# Side-chain swaps in an antibody Fv against the penicillinase repressor

The target is the bacterial penicillinase repressor: MVCGKLEIDILNSFWNLIEENEDRDISIQDIVDDLSANGIDRAYTTIKTVMDRLTVKSILVRYKVGKKFFYKATMNRREMALDAVQSVAEQFFNGSHIEMMKFIEHECQHLLV

The starting Fv, with each chain numbered sequentially: VH: QVQLVQSGAEVKKPGSSVKVSCKASGYSLDENDIHWVRQAPGQGLEWMGEIDPDAGGADYNQRFKGRVTITADESTSTAYMELSSLRSEDTAVYYCARAESIQIMALGIWGQGTLVTVSS VL: DIVMTQTPLSLSVTPGQPASISCRSSQSLQHLFGTNYLHWYLQKPGQSPQLLIYEVSNRFSGVPDRFSGSGSGTDFTLKISRVEAEDVGVYYCMQDFQAPYTFGQGTKLEIK

In silico complex, binder last:
Amino acid sequence: MVCGKLEIDILNSFWNLIEENEDRDISIQDIVDDLSANGIDRAYTTIKTVMDRLTVKSILVRYKVGKKFFYKATMNRREMALDAVQSVAEQFFNGSHIEMMKFIEHECQHLLV
Amino acid sequence: QVQLVQSGAEVKKPGSSVKVSCKASGYSLDENDIHWVRQAPGQGLEWMGEIDPDAGGADYNQRFKGRVTITADESTSTAYMELSSLRSEDTAVYYCARAESIQIMALGIWGQGTLVTVSS
Amino acid sequence: DIVMTQTPLSLSVTPGQPASISCRSSQSLQHLFGTNYLHWYLQKPGQSPQLLIYEVSNRFSGVPDRFSGSGSGTDFTLKISRVEAEDVGVYYCMQDFQAPYTFGQGTKLEIK
């Protein structure tokens, strides 16, 4: 699973918002407002397009409450992080998580602050 | 089945504005954006912008440098595109379009087009 | 802006013969899970554009199976296995990978 920067920012917004209330209905405007509050200003229709594409890929689920559409993430942060790690190991390390960990340890020391 | 019906042809003078309407009819469960695309005579297609007709959020092609304003009236299921400071090169057929459903977000439903002629 | 370049710009085909139209983007259109956000439209004479192929290779409802699409990244192709008289018009590729959304210049298909 490979997500771009904006997709990750949107998903992080979801996970942060539901930490306050797991039953919260989350709209596109809620995501736009949260991203803006964190210095990420993107057009409403850009966020909507990305969220609807994530829905087509089953990363989000769209549903109605009354006449409005809301979204939920299908995976939590940990689940998605694990899927990303597996993908990297498969693509670049022949599925070897051990070789990936060695790479991180030896080549990425500047990232281990 | 959703249909998009646009307002009629217009003749305008340079420097004026035009506002084209796009009325959605038929029932759709999806709240897909309304897009505006224009086509000058004998030329290709140019995307102008889009709007979420329910929430009112819009995005624009910067090539029009703030001359385009896209709005929507949810109560009448109508989107509008207003182009100001008209020039002769703005003579074109203006289309509205939308996706048929979220599952196929490419533009599957198009209005009939509105010819706007800008002449002095 | 992503520039979409079509070749050829004009194509004259004997009925029953194949046709092929190329579209090249100035940057990769590949995004989530390998999806390429590239679509093909046909504008028949005097009509609004109509969607033919979405996301490279998927035929839209009602589109005959003689139309097929392929490609990835920056290079995409629309093929018509056997051209019919009703296929006359201008073909456009279009990207909605990122705004502003952009179309190719168009390829006019004629019957000779």

All structures and binding effects described here are predicted by computation rather than measured in a laboratory.

## 1. Heavy-chain position 59 and light-chain position 33

The variant combining heavy-chain p.Asp59Asn / light-chain p.Phe33Ile is predicted to bind worse than the start, which is retained. Originally, Asp59 in CDR-H2 rests against target Ala43, while Phe33 in CDR-L1 lies against target Met1, Lys57 and Ile59. The variant cannot be placed reliably, so its contacts are unknown. Losing the charge, the aromatic ring or both could be responsible.

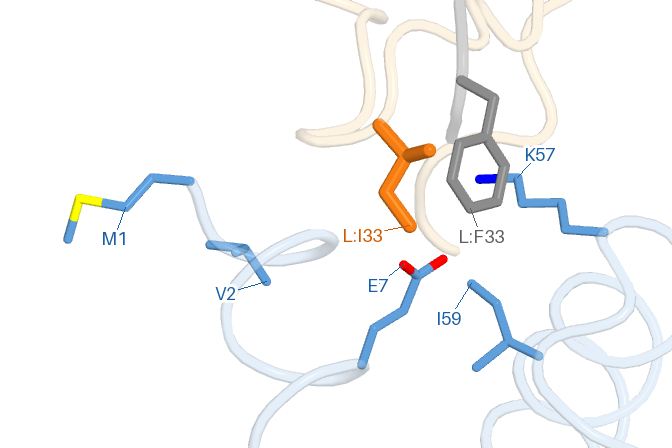
Light-chain p.Phe33Ile near target Met1, Lys57 and Ile59, with the old side chain gray, the new one orange and target residues blue. These views use one predicted model apiece and draw its polar contacts as dashes; the description keeps to bonds found in a majority of the models.

## 2. Heavy-chain position 50

With heavy-chain p.Glu50Met, the modelled interface deteriorates, and the swap is dropped. Glu50 in CDR-H2 sits against target Thr45. Methionine is similar in length but nonpolar, and may be a poorer neighbor for the threonine hydroxyl, although there is no dependable structure to confirm this.

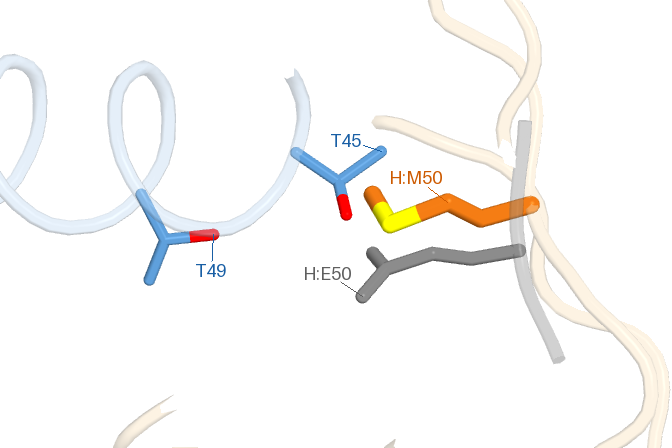
Heavy-chain p.Glu50Met beside target Thr45 and Thr49.

## 3. Heavy-chain position 57

Heavy-chain p.Gly57Ile is expected to enhance affinity, making this variant the best design so far. Glycine at this CDR-H2 position only grazes target Thr45, whereas isoleucine settles against target Tyr44. The gain probably comes from covering an aromatic surface with a hydrophobic side chain where there was none.

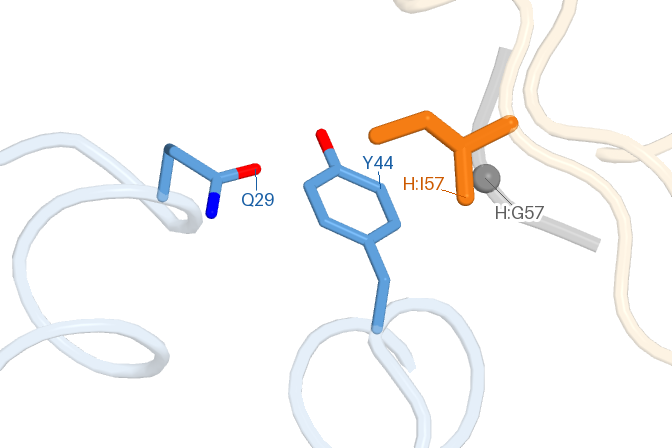
Heavy-chain p.Gly57Ile with target Gln29 and Tyr44.

## 4. Heavy-chain position 59 and light-chain position 33

Together, heavy-chain p.Asp59Ile / light-chain p.Phe33Met are predicted to diminish binding sharply, and neither is kept. In the best design so far, Asp59 meets target Ala43 and Thr45, and Phe33 meets target Met1, Lys57 and Ile59. No trustworthy arrangement emerges for the variant. Isoleucine removes a polar group and methionine replaces a rigid ring with a flexible chain, but their effects cannot be separated.

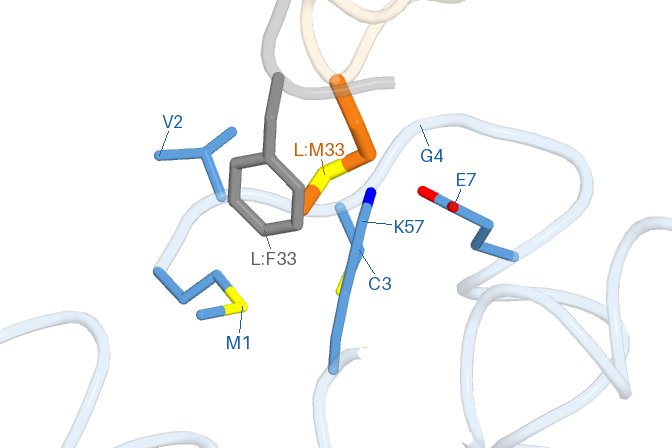
Light-chain p.Phe33Met near target Met1, Glu7 and Lys57, with the old binder overlaid on the new pose.

## 5. Heavy-chain position 52

The heavy-chain p.Asp52Gln variant is predicted to bind far worse and is set aside. Asp52 in CDR-H2 lies against target Tyr44 and Lys48, hydrogen-bonding to the first and forming a salt bridge with the second. The placement of the new complex is uncertain. Plausibly, the longer, neutral glutamine gives up these interactions without supplying anything in return.

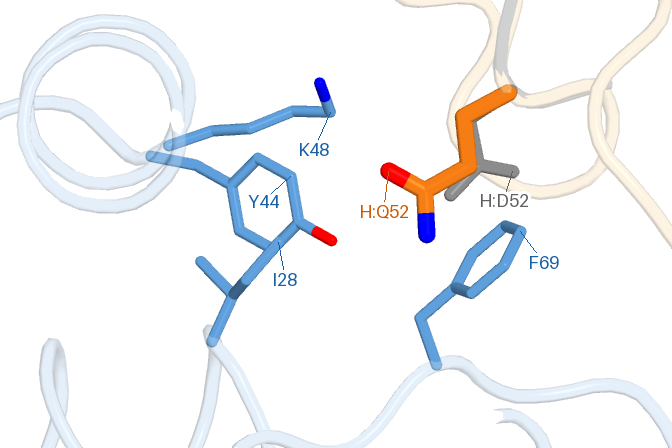
Heavy-chain p.Asp52Gln near target Tyr44 and Lys48, with the old binder superimposed on the new pose.

## 6. Light-chain positions 32 and 97

Predicted binding is about the same after light-chain p.Leu32Gln / p.Phe97Leu, so neither swap is adopted. In CDR-L1, Leu32 contacts target Cys3 and Lys57, while Gln32 contacts Cys3 and Gly4. Neighboring light-chain Phe33 gains contact with target Cys3 and Leu54. In CDR-L3, either residue at position 97 only brushes target Arg53. The rearranged contacts seem to balance out.

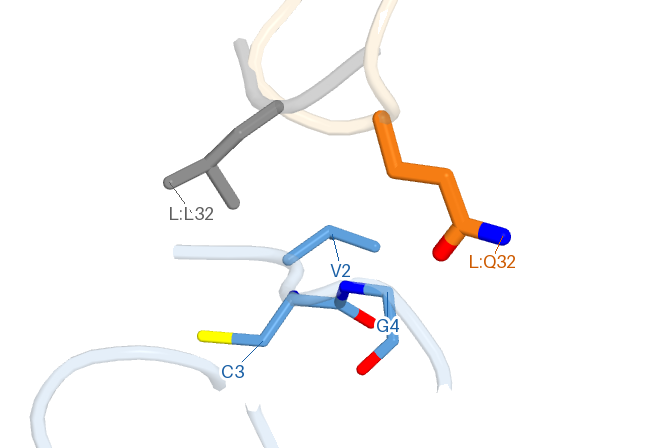
Light-chain p.Leu32Gln beside target Val2, Cys3 and Gly4, with the old binder overlaid on the new pose.

## 7. Heavy-chain positions 31 and 55

Heavy-chain p.Glu31Lys / p.Ala55Phe is expected to reduce affinity greatly, and the pair is discarded. Glu31 in CDR-H1 contacts target Phe69, and Ala55 in CDR-H2 contacts target Tyr44. The variant has no convincing bound model. Lysine might be repelled by target Lys48 and Arg62, or phenylalanine might crowd a space that fits alanine.

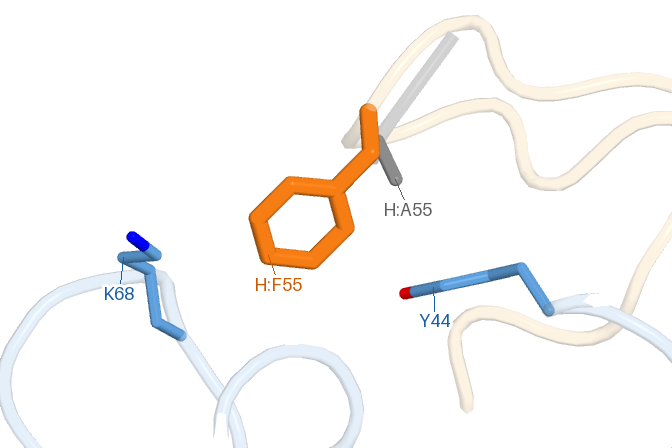
Heavy-chain p.Ala55Phe with target Tyr44 and Lys68.

## 8. Heavy-chain position 59 and light-chain position 96

Under heavy-chain p.Asp59Glu / light-chain p.Asp96Thr, the modelled interface deteriorates severely, so both aspartates stay. Asp96 in CDR-L3 holds target Arg53 through a salt bridge and a backbone hydrogen bond, and threonine cannot supply that charge. Glutamate preserves the charge at position 59 but may be too long beside target Ala43 and Thr45. With the new contacts unresolved, either explanation remains possible.

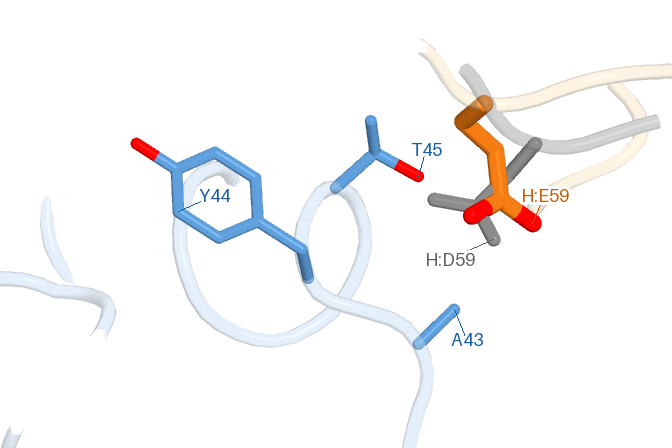
Heavy-chain p.Asp59Glu alongside target Ala43, Tyr44 and Thr45.

## 9. Heavy-chain position 33

Heavy-chain p.Asp33Asn is predicted to diminish binding and is not carried forward. Asp33 in CDR-H1 forms a salt bridge with target Lys48. Asparagine still lies against the lysine but offers a hydrogen bond instead. Because the two side chains are nearly identical in shape, the comparison suggests that the negative charge itself matters here.

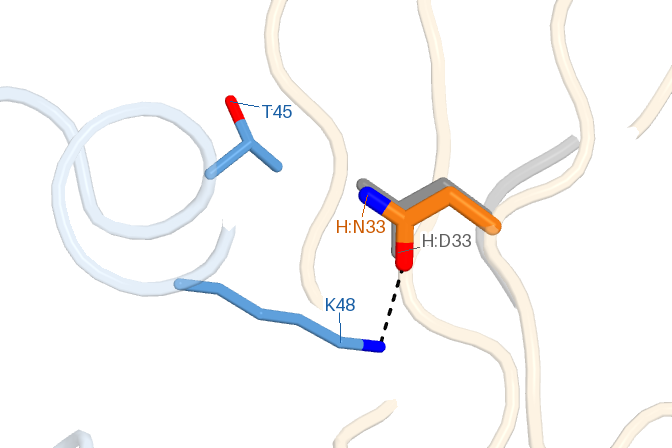
Heavy-chain p.Asp33Asn next to target Thr45 and Lys48.

## 10. Position 31 in both chains

Heavy-chain p.Glu31Leu / light-chain p.His31Asn leaves expected affinity essentially unchanged, and the best design so far stands. Leucine preserves the contact with target Phe69 and adds a backbone hydrogen bond to target Lys48. In CDR-L1, asparagine loses histidine's hydrogen bond to target Glu7. Light-chain Leu32 picks up target Gly4, light-chain Phe33 picks up target Glu7 and Leu54, and heavy-chain Ile102 leaves target Thr55. These gains and losses may cancel.

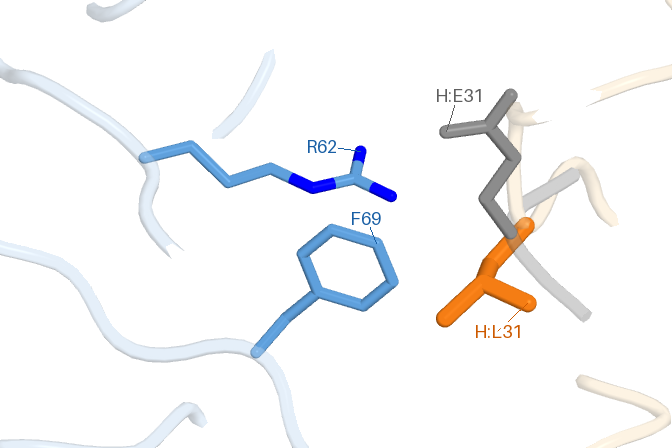
Heavy-chain p.Glu31Leu near target Arg62 and Phe69.

## 11. Light-chain positions 98 and 99

With light-chain p.Gln98Asp / p.Ala99Gln, the modelled interface improves, and both swaps join heavy-chain Ile57 in the best design so far. Neither original CDR-L3 residue engages the target consistently. Now Asp98 forms a salt bridge with target Arg42, and Gln99 reaches far enough to hydrogen-bond to target Thr45. Both polar contacts plausibly help, though neither swap is tested alone.

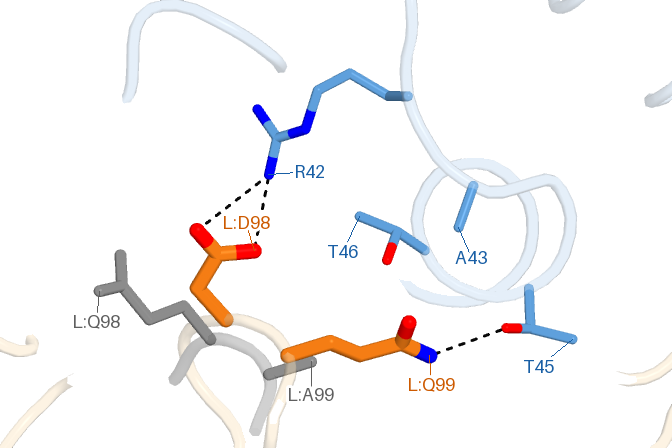
Light-chain p.Gln98Asp / p.Ala99Gln with target Arg42, Ala43, Thr45 and Thr46.

## 12. Heavy-chain position 30 and light-chain position 37

The variant carrying heavy-chain p.Asp30Gly / light-chain p.Tyr37Arg is predicted to bind much worse and is rejected. Beforehand, Asp30 in CDR-H1 has only marginal contact with target Arg62, and Tyr37 in CDR-L1 leans on target Arg53. The new binding geometry is undetermined. Arginine could be repelled by target Arg53 and Lys57, while glycine could loosen its own loop.

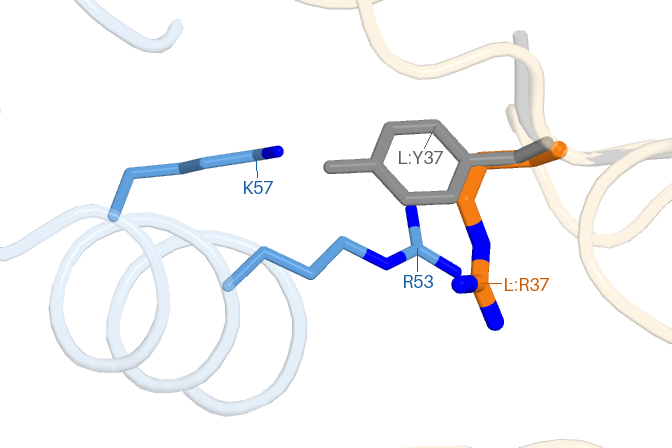
Light-chain p.Tyr37Arg beside target Arg53 and Lys57.

## 13. Heavy-chain position 102 and light-chain position 31

Heavy-chain p.Ile102Pro / light-chain p.His31Asp is predicted to boost binding, and both swaps are carried forward. In CDR-H3, Ile102 contacts target Asp52 and Thr55, whereas proline merely skims target Val56 and Arg62. Light-chain Asp31 trades the hydrogen bond to target Glu7 for a salt bridge with target Lys57, although it remains close to Glu7's like charge.

Nearby, light-chain Tyr37 gains a hydrogen bond to that lysine, and light-chain Leu32 and Phe33 gain contact with target Lys5 and Glu7, respectively. This closer fit of CDR-L1 may outweigh the repulsion, but proline's contribution cannot be separated from aspartate's.

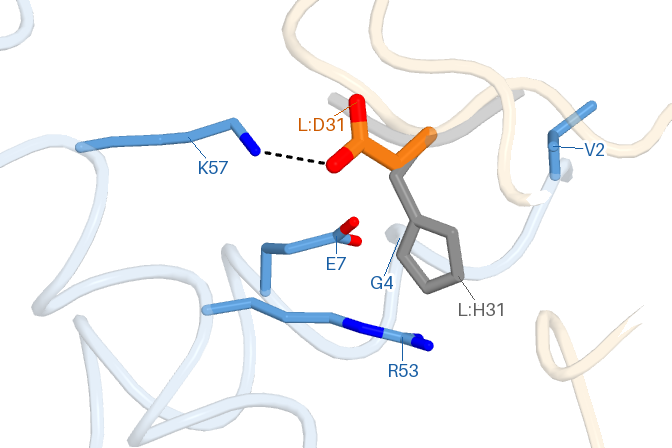
Light-chain p.His31Asp among target Glu7, Arg53 and Lys57.

## 14. Light-chain positions 31 and 99

Introducing light-chain p.Asp31Asn / p.Gln99Leu is expected to reduce affinity, so the previous design is retained. Asn31 hydrogen-bonds to target Glu7 and removes the repulsion, but target Lys57 loses its salt bridge and its contacts with light-chain Phe33 and Tyr37. Leu99 cannot reproduce glutamine's hydrogen bonds to target Thr45 and Thr46 and makes only glancing contact. A new hydrogen bond from heavy-chain Glu50 to target Thr45 apparently fails to compensate.

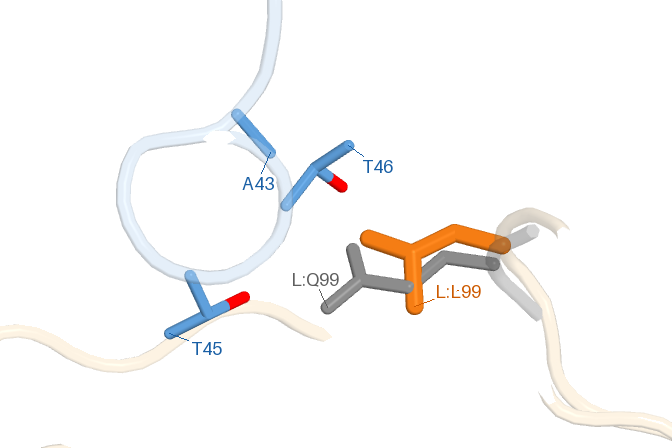
Light-chain p.Gln99Leu near target Ala43, Thr45 and Thr46.

## 15. Light-chain position 101

After light-chain p.Tyr101His, the Fv is predicted to bind about as well as before, and tyrosine stays. This CDR-L3 tyrosine scarcely reaches target Thr49, and histidine makes no persistent contact. Light-chain Gln99 also loses its hydrogen bond to target Thr46, seemingly at little cost. Position 101 appears peripheral to the interface.

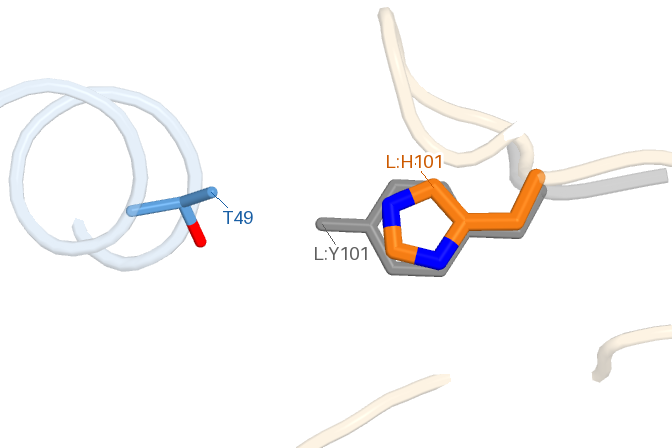
Light-chain p.Tyr101His with target Thr49.

## 16. Heavy-chain position 52

Heavy-chain p.Asp52Tyr has little effect on predicted binding and is not adopted. The salt bridge to target Lys48 and the hydrogen bond to target Tyr44 disappear. However, tyrosine lies against both residues and target Ile28, and hydrogen-bonds to target Arg62. These contacts probably repay the loss in a way that glutamine in variant 5 cannot, so a charge here seems replaceable.

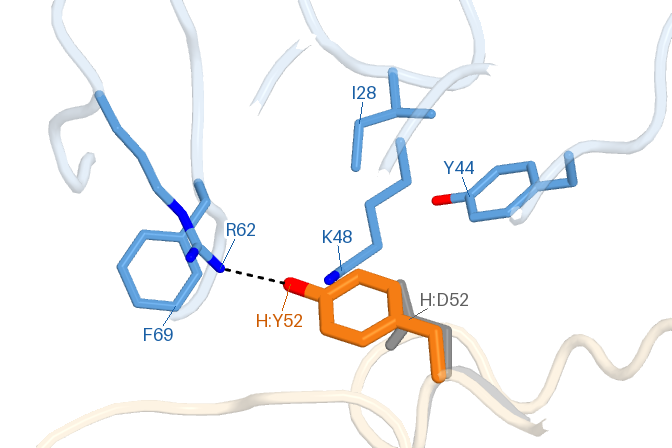
Heavy-chain p.Asp52Tyr among target Ile28, Tyr44, Lys48 and Arg62.

## The final design and what the target favors

The overall best is variant 13, which is predicted to bind far better than the start and has a confidently modelled interface. It carries heavy-chain p.Gly57Ile / p.Ile102Pro and light-chain p.His31Asp / p.Gln98Asp / p.Ala99Gln.

Its sequence: VH: QVQLVQSGAEVKKPGSSVKVSCKASGYSLDENDIHWVRQAPGQGLEWMGEIDPDAGIADYNQRFKGRVTITADESTSTAYMELSSLRSEDTAVYYCARAESPQIMALGIWGQGTLVTVSS VL: DIVMTQTPLSLSVTPGQPASISCRSSQSLQDLFGTNYLHWYLQKPGQSPQLLIYEVSNRFSGVPDRFSGSGSGTDFTLKISRVEAEDVGVYYCMQDFDQPYTFGQGTKLEIK

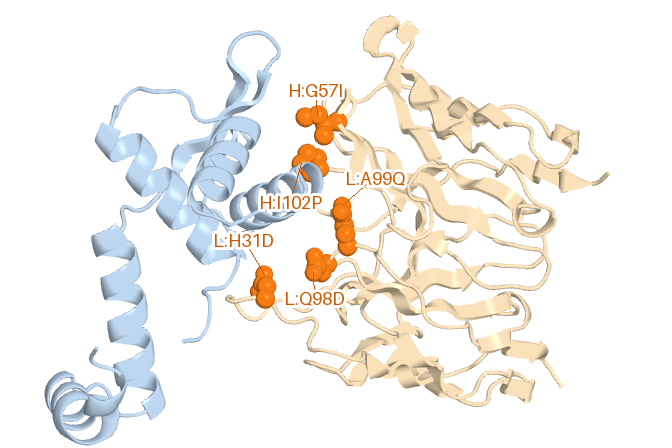
The whole final complex, with the target pale blue, the binder pale orange and side chains that differ from the start as orange spheres.

The predictions favor acidic side chains facing the target's basic residues. Heavy-chain Asp33 and Asp52 pair with target Lys48, while light-chain Asp31, Asp96 and Asp98 pair with target Lys57, Arg53 and Arg42, respectively. The evidence for charge is cleanest at heavy-chain position 33, whereas position 52 also accepts tyrosine.

Around target Thr45 and Thr46, the models favor polar partners: heavy-chain Glu50 and Asp59, and light-chain Gln99. Nonpolar contact completes the fit, with heavy-chain Ala55 and Ile57 against target Tyr44, heavy-chain Met105 along target Thr49, Asp52 and Arg53, and the rings of light-chain Phe33 and Tyr37 around target Lys57.

The predictions argue against asparagine at heavy-chain position 33, methionine at 50 and glutamine at 52. More tentatively, since the evidence comes from paired swaps, they discourage adding positive charge near the target's lysines and arginines, placing a bulky residue at heavy-chain position 55, and replacing heavy-chain Asp59 or light-chain Phe33.